# A minibinder for the Alteromonas terminase small subunit

An arginine at the start of a helix was the most distinctive residue of this site, offering a binder a positive charge, hydrogen-bonding groups and a long aliphatic stem. It belonged to the terminase small subunit from Alteromonas, represented by a sequence that may be just one domain. All structures and binding outcomes here came from computation, not measurement.

Target sequence: MAQVNRAELAEILGVSLPTITSKVSKGMPFLQRGGRGKEWIFDTATIFEWEKEQAILSATGDLSSVTDDELKRRKLAAETTLVELEAAKKRGEFIPREDIEKLLSELVIATRTRLLLVPRRCAVHLIGLSDETEIRGIIEAEQLEALTELSNLEPAQENNE

Starting binder, 63 residues: SGDEMFERFIEYMDEKLENNPEVTPSEVLELLKEFYEKHKDKMTPEEALIFQVLMKFLERLFQ

A model of the two together, with the target as the first chain:
Amino acid sequence: MAQVNRAELAEILGVSLPTITSKVSKGMPFLQRGGRGKEWIFDTATIFEWEKEQAILSATGDLSSVTDDELKRRKLAAETTLVELEAAKKRGEFIPREDIEKLLSELVIATRTRLLLVPRRCAVHLIGLSDETEIRGIIEAEQLEALTELSNLEPAQENNE
Amino acid sequence: SGDEMFERFIEYMDEKLENNPEVTPSEVLELLKEFYEKHKDKMTPEEALIFQVLMKFLERLFQ
């Protein structure tokens, strides 16, 4: 495992610096966010793990690679970060900007993951149907369920299993 | 594609907050609403949904 800056990581991955920035926005983990005289710091072992996961998702296609278990993991990540934010709010403290950015990034990932499940969850109910109004209603109901589920994420708690 | 508009929002937030290392959920929510209203006509349905989820989530933190 090695700690590297952004330029070193770009060289290791064979990509441009803007591509590293894009990957961070898509959830690529870091040890230190860059800016204000600080360098971006990444752990190479963690990056290779993340890249492997992204390649698997890309290679297997959207629908076949997304599971209820993957959704649970993405939601848990966002809910865990929310615990930190709720604690800070309760103490009346300001929150580090990078923690808010992490939460937002995790919510984006969870939202995308849930949207990829909509076709799978709809398909179970659509088999054998030919009525357009009924089919559209089922799809709309599943979309509404996705929105509701994502809007109601709860902070992770000790007794939250 | 949803990530592209989110990346632009992060840049927008960084610009508005300049060198401030700390924020409140209220400040982030205000920036999200401003960015969404300014860019919503250029968003895909997926991007708009993502931003609605983000705003809804931060509104809950307000309460």
């Amino acid at each position: 495992m090695a700690q590297v800056n952004r330029a070193e990581l770009a060289e290791i991955l064979g990509v441009s610096l803007p591509t590293i920035t894009s990957k961070v926005s898509k959830g690529m983990p870091f040890l230190q966010r860059g800016g204000r005289g600080k360098e971006w710091i990444f752990d190479t072992a963690t990056i290779f793990e993340w890249e492997k996961e992204q390649a698997i998702l890309s290679a297997t296609g959207d629908l076949s690679s997304v599971t209820d278990d993957e959704l649970k993991r993405r939601k848990l990540a966002a809910e865990t970060t929310l615990v930190e934010l709720e604690a800070a709010k309760k103490r009346g403290e300001f929150i580090p900007r990078e923690d808010i950015e992490k939460l937002l990034s995790e919510l984006v990932i969870a939202t995308r993951t849930r949207l990829l499940l909509v076709p799978r969850r709809c398909a179970v109910h659509l088999i054998g149907l030919s009525d357009e109004t009924e089919i559209r209603g089922i799809i709309e109901a599943e979309q509404l369920e996705a929105l509701t589920e994502l809007s109601n994420l709860e902070p992770a708690q000790e007794n939250n299993e | 594609s949803g990530d592209e508009m989110f990346e632009r929002f992060i840049e927008y937030m960084d610009e508005k907050l300049e060198n401030n290392p700390e924020v409140t959920p209220s400040e982030v929510l205000e920036l999200l609403k401003e960015f969404y209203e300014k860019h919503k006509d250029k968003m895909t349905p997926e991007e708009a949904l993502i931003f609605q989820v983000l705003m809804k989530f931060l509104e809950r933190l307000f309460q």

That arginine, target R97, met the binder's first helix and the loop after it, which also ran along target F94 and I95. Binder helix 2 reached target I100, while helices 1 and 3 covered a hydrophobic stretch including target L104, L107 and V108. A script chose the substitutions, making each variant from the best design so far.

## The central loop and helix 2

Per the model, V23A probably enhanced recognition of the target. In the binder's central loop, valine had touched target R97 and I100 and shared a backbone hydrogen bond with I95. Alanine kept only the R97 contact in this structure, but binder P25 now reached target I100, suggesting that a smaller side chain let the loop settle differently. V23A was carried forward.

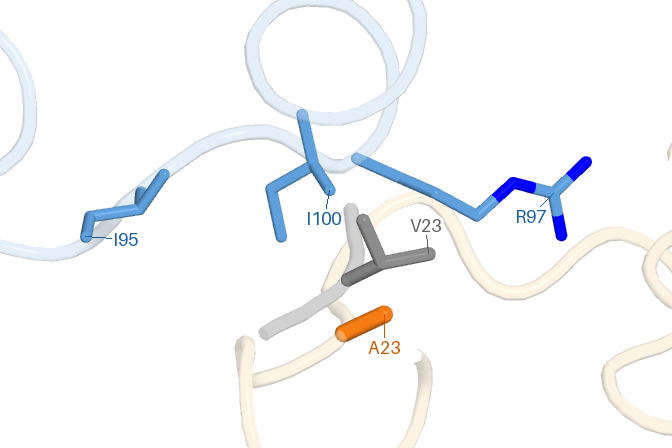
V23A beside target I95, R97 and I100, with the old side chain in gray, the new one in orange and target residues in blue. The close-ups each come from a single predicted structure, whose polar contacts are dashed; the text follows the consensus of the predictions, so the two can differ.

The E27Q variant's predicted affinity rose above that of the best design so far. Neither side chain at this helix 2 position touched the target consistently. Elsewhere, binder I10 gained target E101, and binder V53 gained target L147 and L150. Removing a charge may have helped indirectly, though the contacts did not show how. E27Q was also kept.

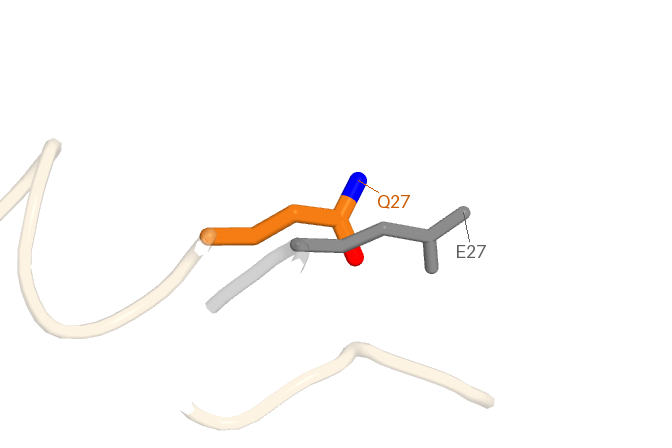
E27Q, with no target residue near enough to be drawn.

## The binder's N-terminus

D3E was predicted to compromise affinity severely. Aspartate, in the binder's opening loop, had touched target S25 and formed a salt bridge with R112. The longer glutamate preserved both interactions, so the local contacts did not explain the decline.

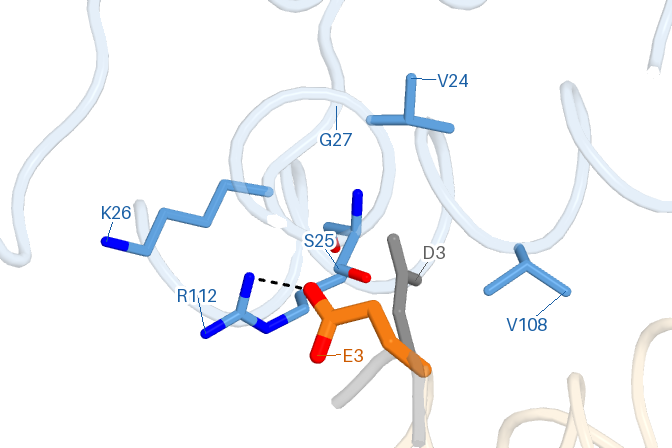
D3E with target S25, V108, R112 and nearby residues.

## Around target R97 and I100

With A23Y, interaction with the target was expected to be strongly disfavoured. In the best design so far, A23 touched target R97 and did make the backbone hydrogen bond with I95. Tyrosine lost both and lay against target I100 instead. Its ring was probably too bulky for a loop that approached the target this closely.

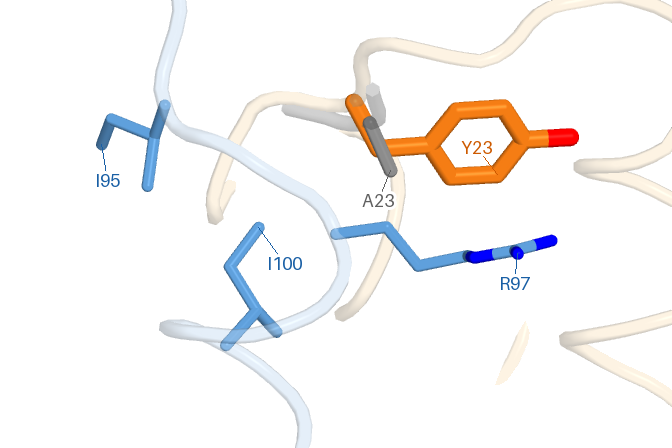
A23Y with target I95, R97 and I100.

Relative to the best design so far, L17A greatly weakened the modelled association. Both residues, near the end of helix 1, touched target R97. Leucine, however, can cover much more of an arginine's stem than alanine can, and that coverage may have mattered.

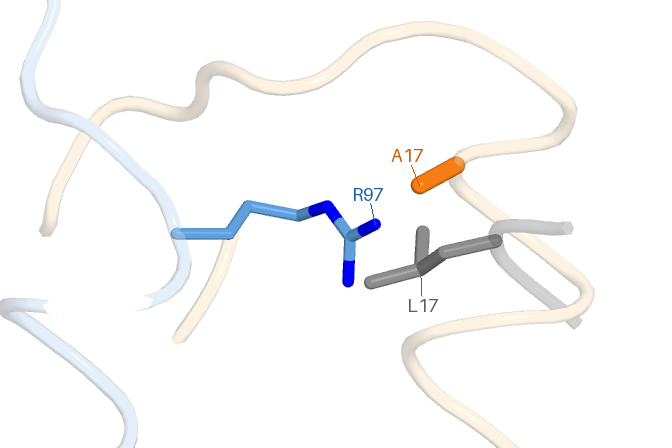
L17A beside target R97.

According to the model, D14E probably left recognition intact. Aspartate on helix 1 had formed a salt bridge with target R97 while sitting near the like-charged E101. Glutamate gave up the bridge and rested against E101, so that particular ion pair seemed dispensable when the residue stayed acidic. With no gain, D14 was retained.

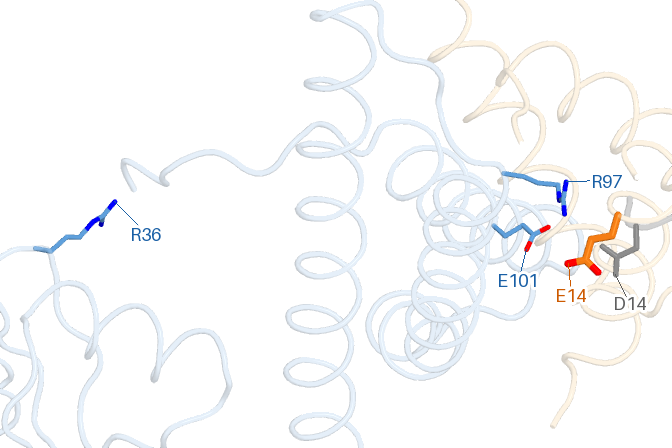
D14E with target R36, R97 and E101.

The computed affinity of the V28A variant sank far below that of the best design so far. Valine on helix 2 had packed against target I100, which alanine only grazed. Losing two methyl groups probably left this hydrophobic contact underfilled.

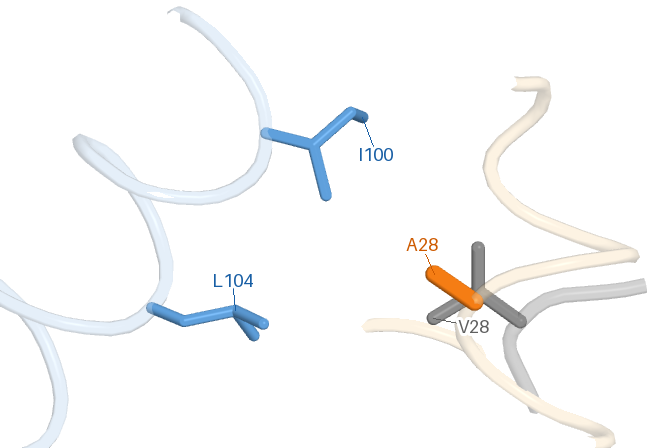
V28A with target I100 and L104.

## The borders of the interface

Together, E7D and E22M were predicted to compromise affinity heavily. On helix 1, the shorter D7 kept the salt bridge to target R33. In the loop, methionine extended the contact with target F94 to I95 and P96. Broader contact thus did not ensure a better prediction, though neither substitution could be blamed individually.

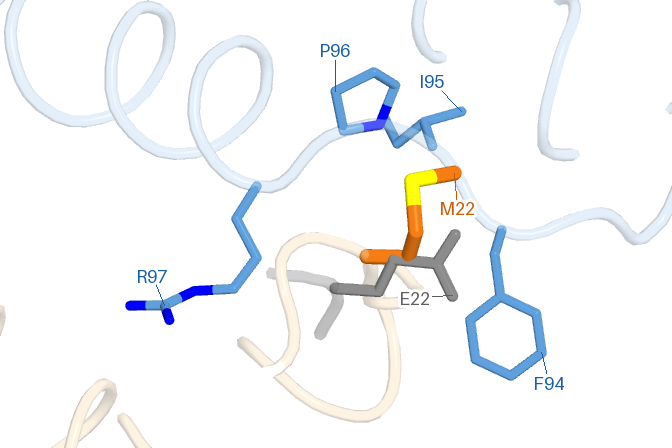
E22M with target F94, I95, P96 and R97.

With R60Q and L61I, the modelled interaction was strongly disfavoured. Near the end of helix 3, arginine had hydrogen-bonded to the backbone of target S151 and L153 and formed a salt bridge with E154. The shorter, neutral glutamine merely brushed S151 and N152. Isoleucine preserved leucine's contacts with target L82 and K89 and added E86. The lost arginine interactions were the likelier cause, but the substitutions were not separated.

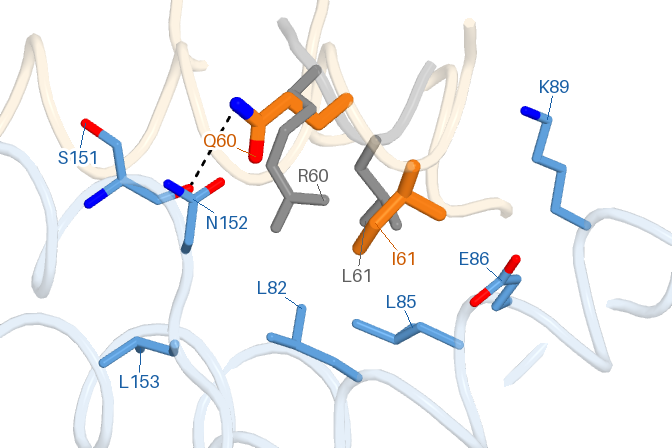
R60Q and L61I with target L82, E86, K89, S151, N152 and L153.

Compared with the best design so far, E22S sharply weakened the predicted association. Glutamate had rested on target F94, whereas serine barely reached the segment from F94 to R97. Length may have helped cover the ring, but since the variant containing methionine also fared poorly, the acidic group may have mattered too.

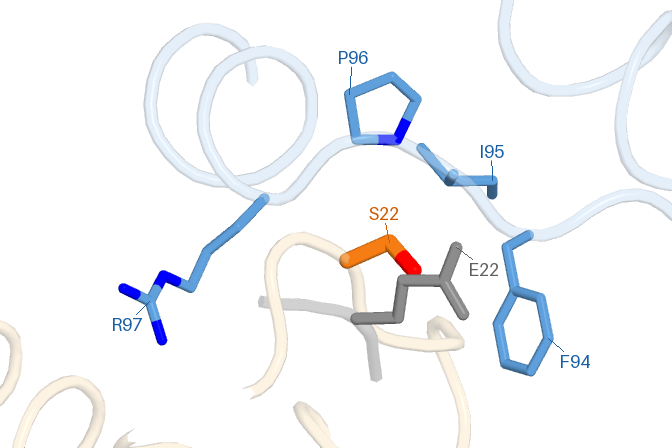
E22S with target F94, I95, P96 and R97.

## Helices 1 and 3 along the target's helices

Per the model, D14K with I50Y probably impaired recognition severely. The complex could not be placed with confidence, so no new contacts could be read. Lysine put a positive charge where aspartate had paired with target R97, and tyrosine put a large ring where isoleucine on helix 3 had fitted against target V108 and T111. Repulsion, crowding or both could have been responsible.

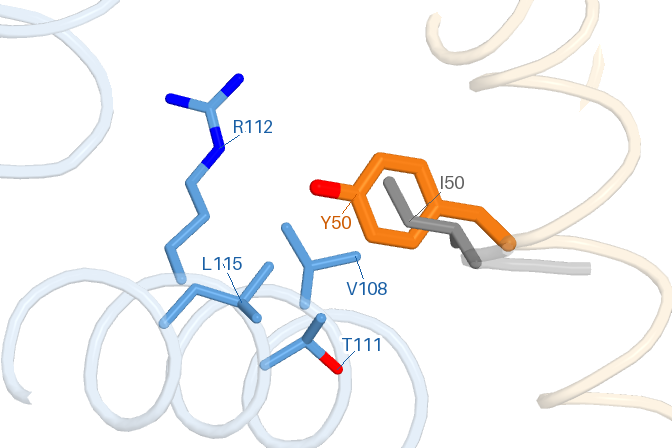
I50Y with target V108, T111, R112 and L115.

For the F6Q and L17E variant, predicted affinity fell far below that of the best design so far, and the binding geometry was again unreliable. F6 had covered target L104, S105 and V108, and L17 had lain against R97. Both substitutions made hydrophobic positions on helix 1 polar, and any attraction between the new glutamate and target R97 apparently could not compensate.

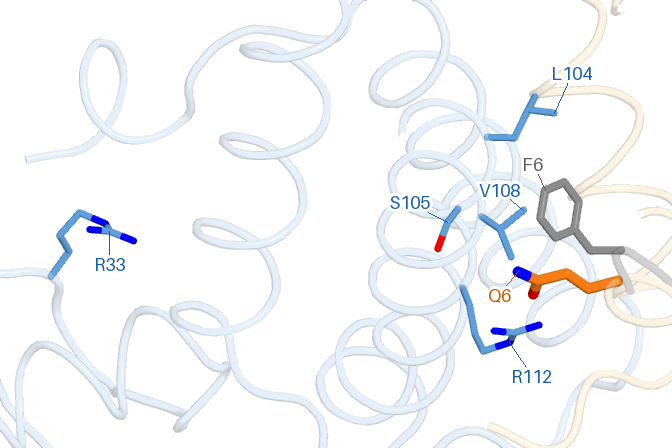
F6Q with target R33, L104, S105, V108 and R112.

D14T alone was predicted to compromise affinity drastically, and it too yielded no trustworthy placement. Threonine removed the charge beside target R97 and introduced a β-branched residue, which helices accommodate less readily. Since glutamate had been tolerated, negative charge, helix stability or both seemed important here.

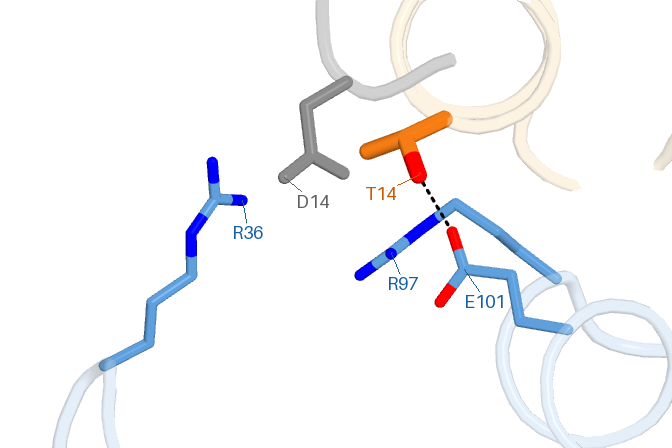
D14T with target R36, R97 and E101.

With K56L, interaction with the target was expected to be disfavoured, though less severely. Lysine on helix 3 had touched target L147, while leucine touched S151 instead. The more hydrophobic side chain therefore traded a nonpolar partner for a polar one, which may explain the cost.

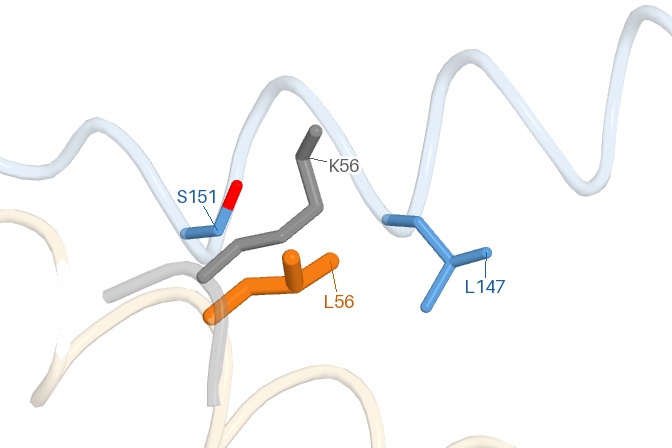
K56L with target L147 and S151.

Against the best design so far, D3P with V53E greatly weakened the computed association. Proline lost aspartate's contacts with target S25 and R112. On helix 3, valine had nestled among target L107, L147 and L150. Glutamate kept L147, reached T148 and hydrogen-bonded to S151, but left the other leucines. A charge probably suited this oily patch poorly, although D3P may have contributed.

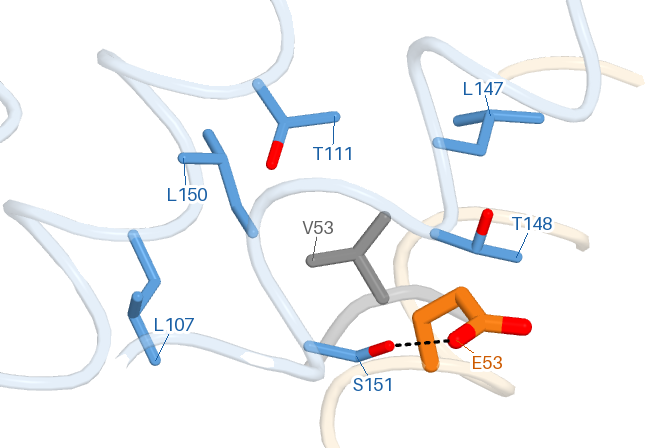
V53E with target L107, T111, L147, T148, L150 and S151.

## Helix 1 and the central loop

The model indicated that L17S with A23T probably impaired recognition greatly. Both positions still touched target R97, and threonine kept the backbone hydrogen bond to I95. The result fitted the earlier preferences for leucine at 17 and for alanine over β-branched valine at 23, without showing which counted more.

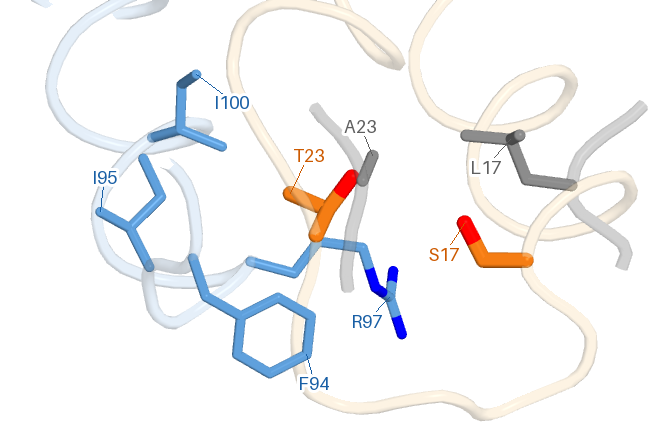
L17S and A23T with target F94, I95, R97 and I100.

The expected affinity of the I10L and N20H variant dropped far below that of the best design so far. On helix 1, leucine kept isoleucine's contact with target R33 but lost E101. In the loop, histidine preserved the backbone hydrogen bond to target R97. Binder F57 also lost target L103 and S151 while gaining L153, hinting at a wider shift that could not be assigned to either substitution.

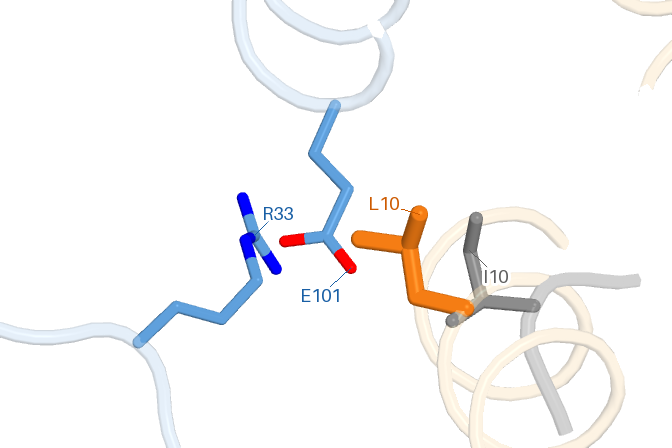
I10L with target R33 and E101.

## Near target R112 and L115

D3E combined with L49D was predicted to boost affinity. This time E3 made no consistent target contact, giving up S25 and R112. On helix 3, leucine had touched target L115, Q143 and L147, while aspartate kept only L147. These losses did not explain the gain. Because D3E alone had fared badly in the same background, the benefit probably came from L49D or from the pairing, but L49D was never tried alone. Both were carried forward.

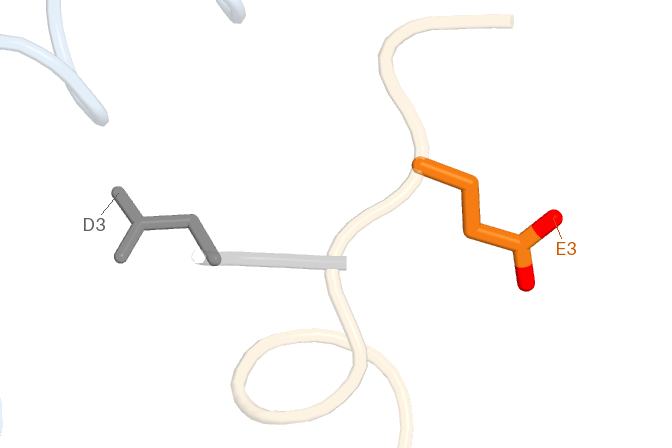
D3E, with the old binder laid onto the new pose and no target residue near enough to be drawn.

With F6S, the modelled interaction was strongly disfavoured. Phenylalanine on helix 1 had spanned target R33, L104, S105 and V108, while serine reached only V108. As in the variant containing F6Q, removing the ring probably uncovered a hydrophobic surface that a polar residue could not cover well.

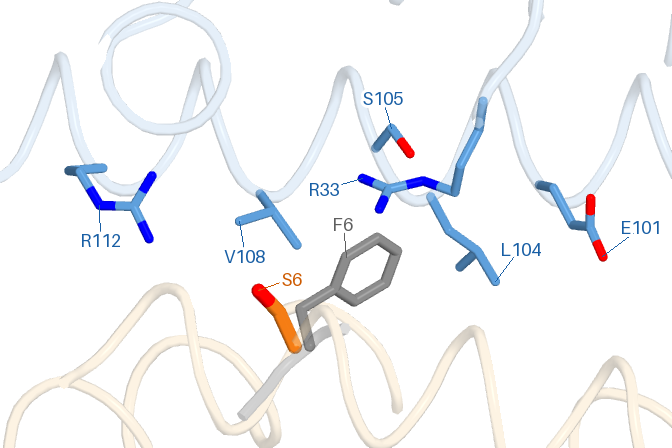
F6S with target R33, E101, L104, S105, V108 and R112.

## What the target asked of a binder

The best design overall carried D3E, V23A, E27Q and L49D. It was predicted to bind far better than the starting design, with a confidently modelled interface.

Final sequence: SGEEMFERFIEYMDEKLENNPEATPSQVLELLKEFYEKHKDKMTPEEADIFQVLMKFLERLFQ

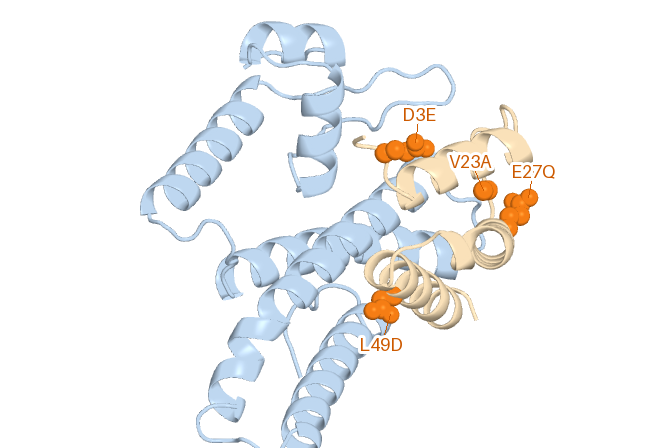
The whole final complex, with the target in pale blue, the binder in pale orange and side chains that differ from the start as orange spheres.

Around target R97, the predictions favoured leucine at binder position 17, an acidic residue at 14 and a small alanine at 23, where the loop's backbone bonded to target I95. Beside them, they favoured valine at 28 against target I100 and glutamate at 22 against F94.

On the hydrophobic face, they favoured phenylalanine at binder position 6 over target L104 and V108. Binder I50, V53, L54 and F57 continued that cover toward target L107 and L150, with K56 and R60 at the border. Support for I50, V53 and R60 came only from paired substitutions, and L54 and F57 were never varied. Glutamine at 27 and the pairing of E3 with D49 were also preferred, for reasons the contacts left open.

The predictions argued against shrinking binder F6, L17, E22 or V28, adding bulk at 23, removing the acid at 14, placing leucine at 56 or making D3E alone. More tentatively, they also argued against a charge in the leucine patch facing position 53.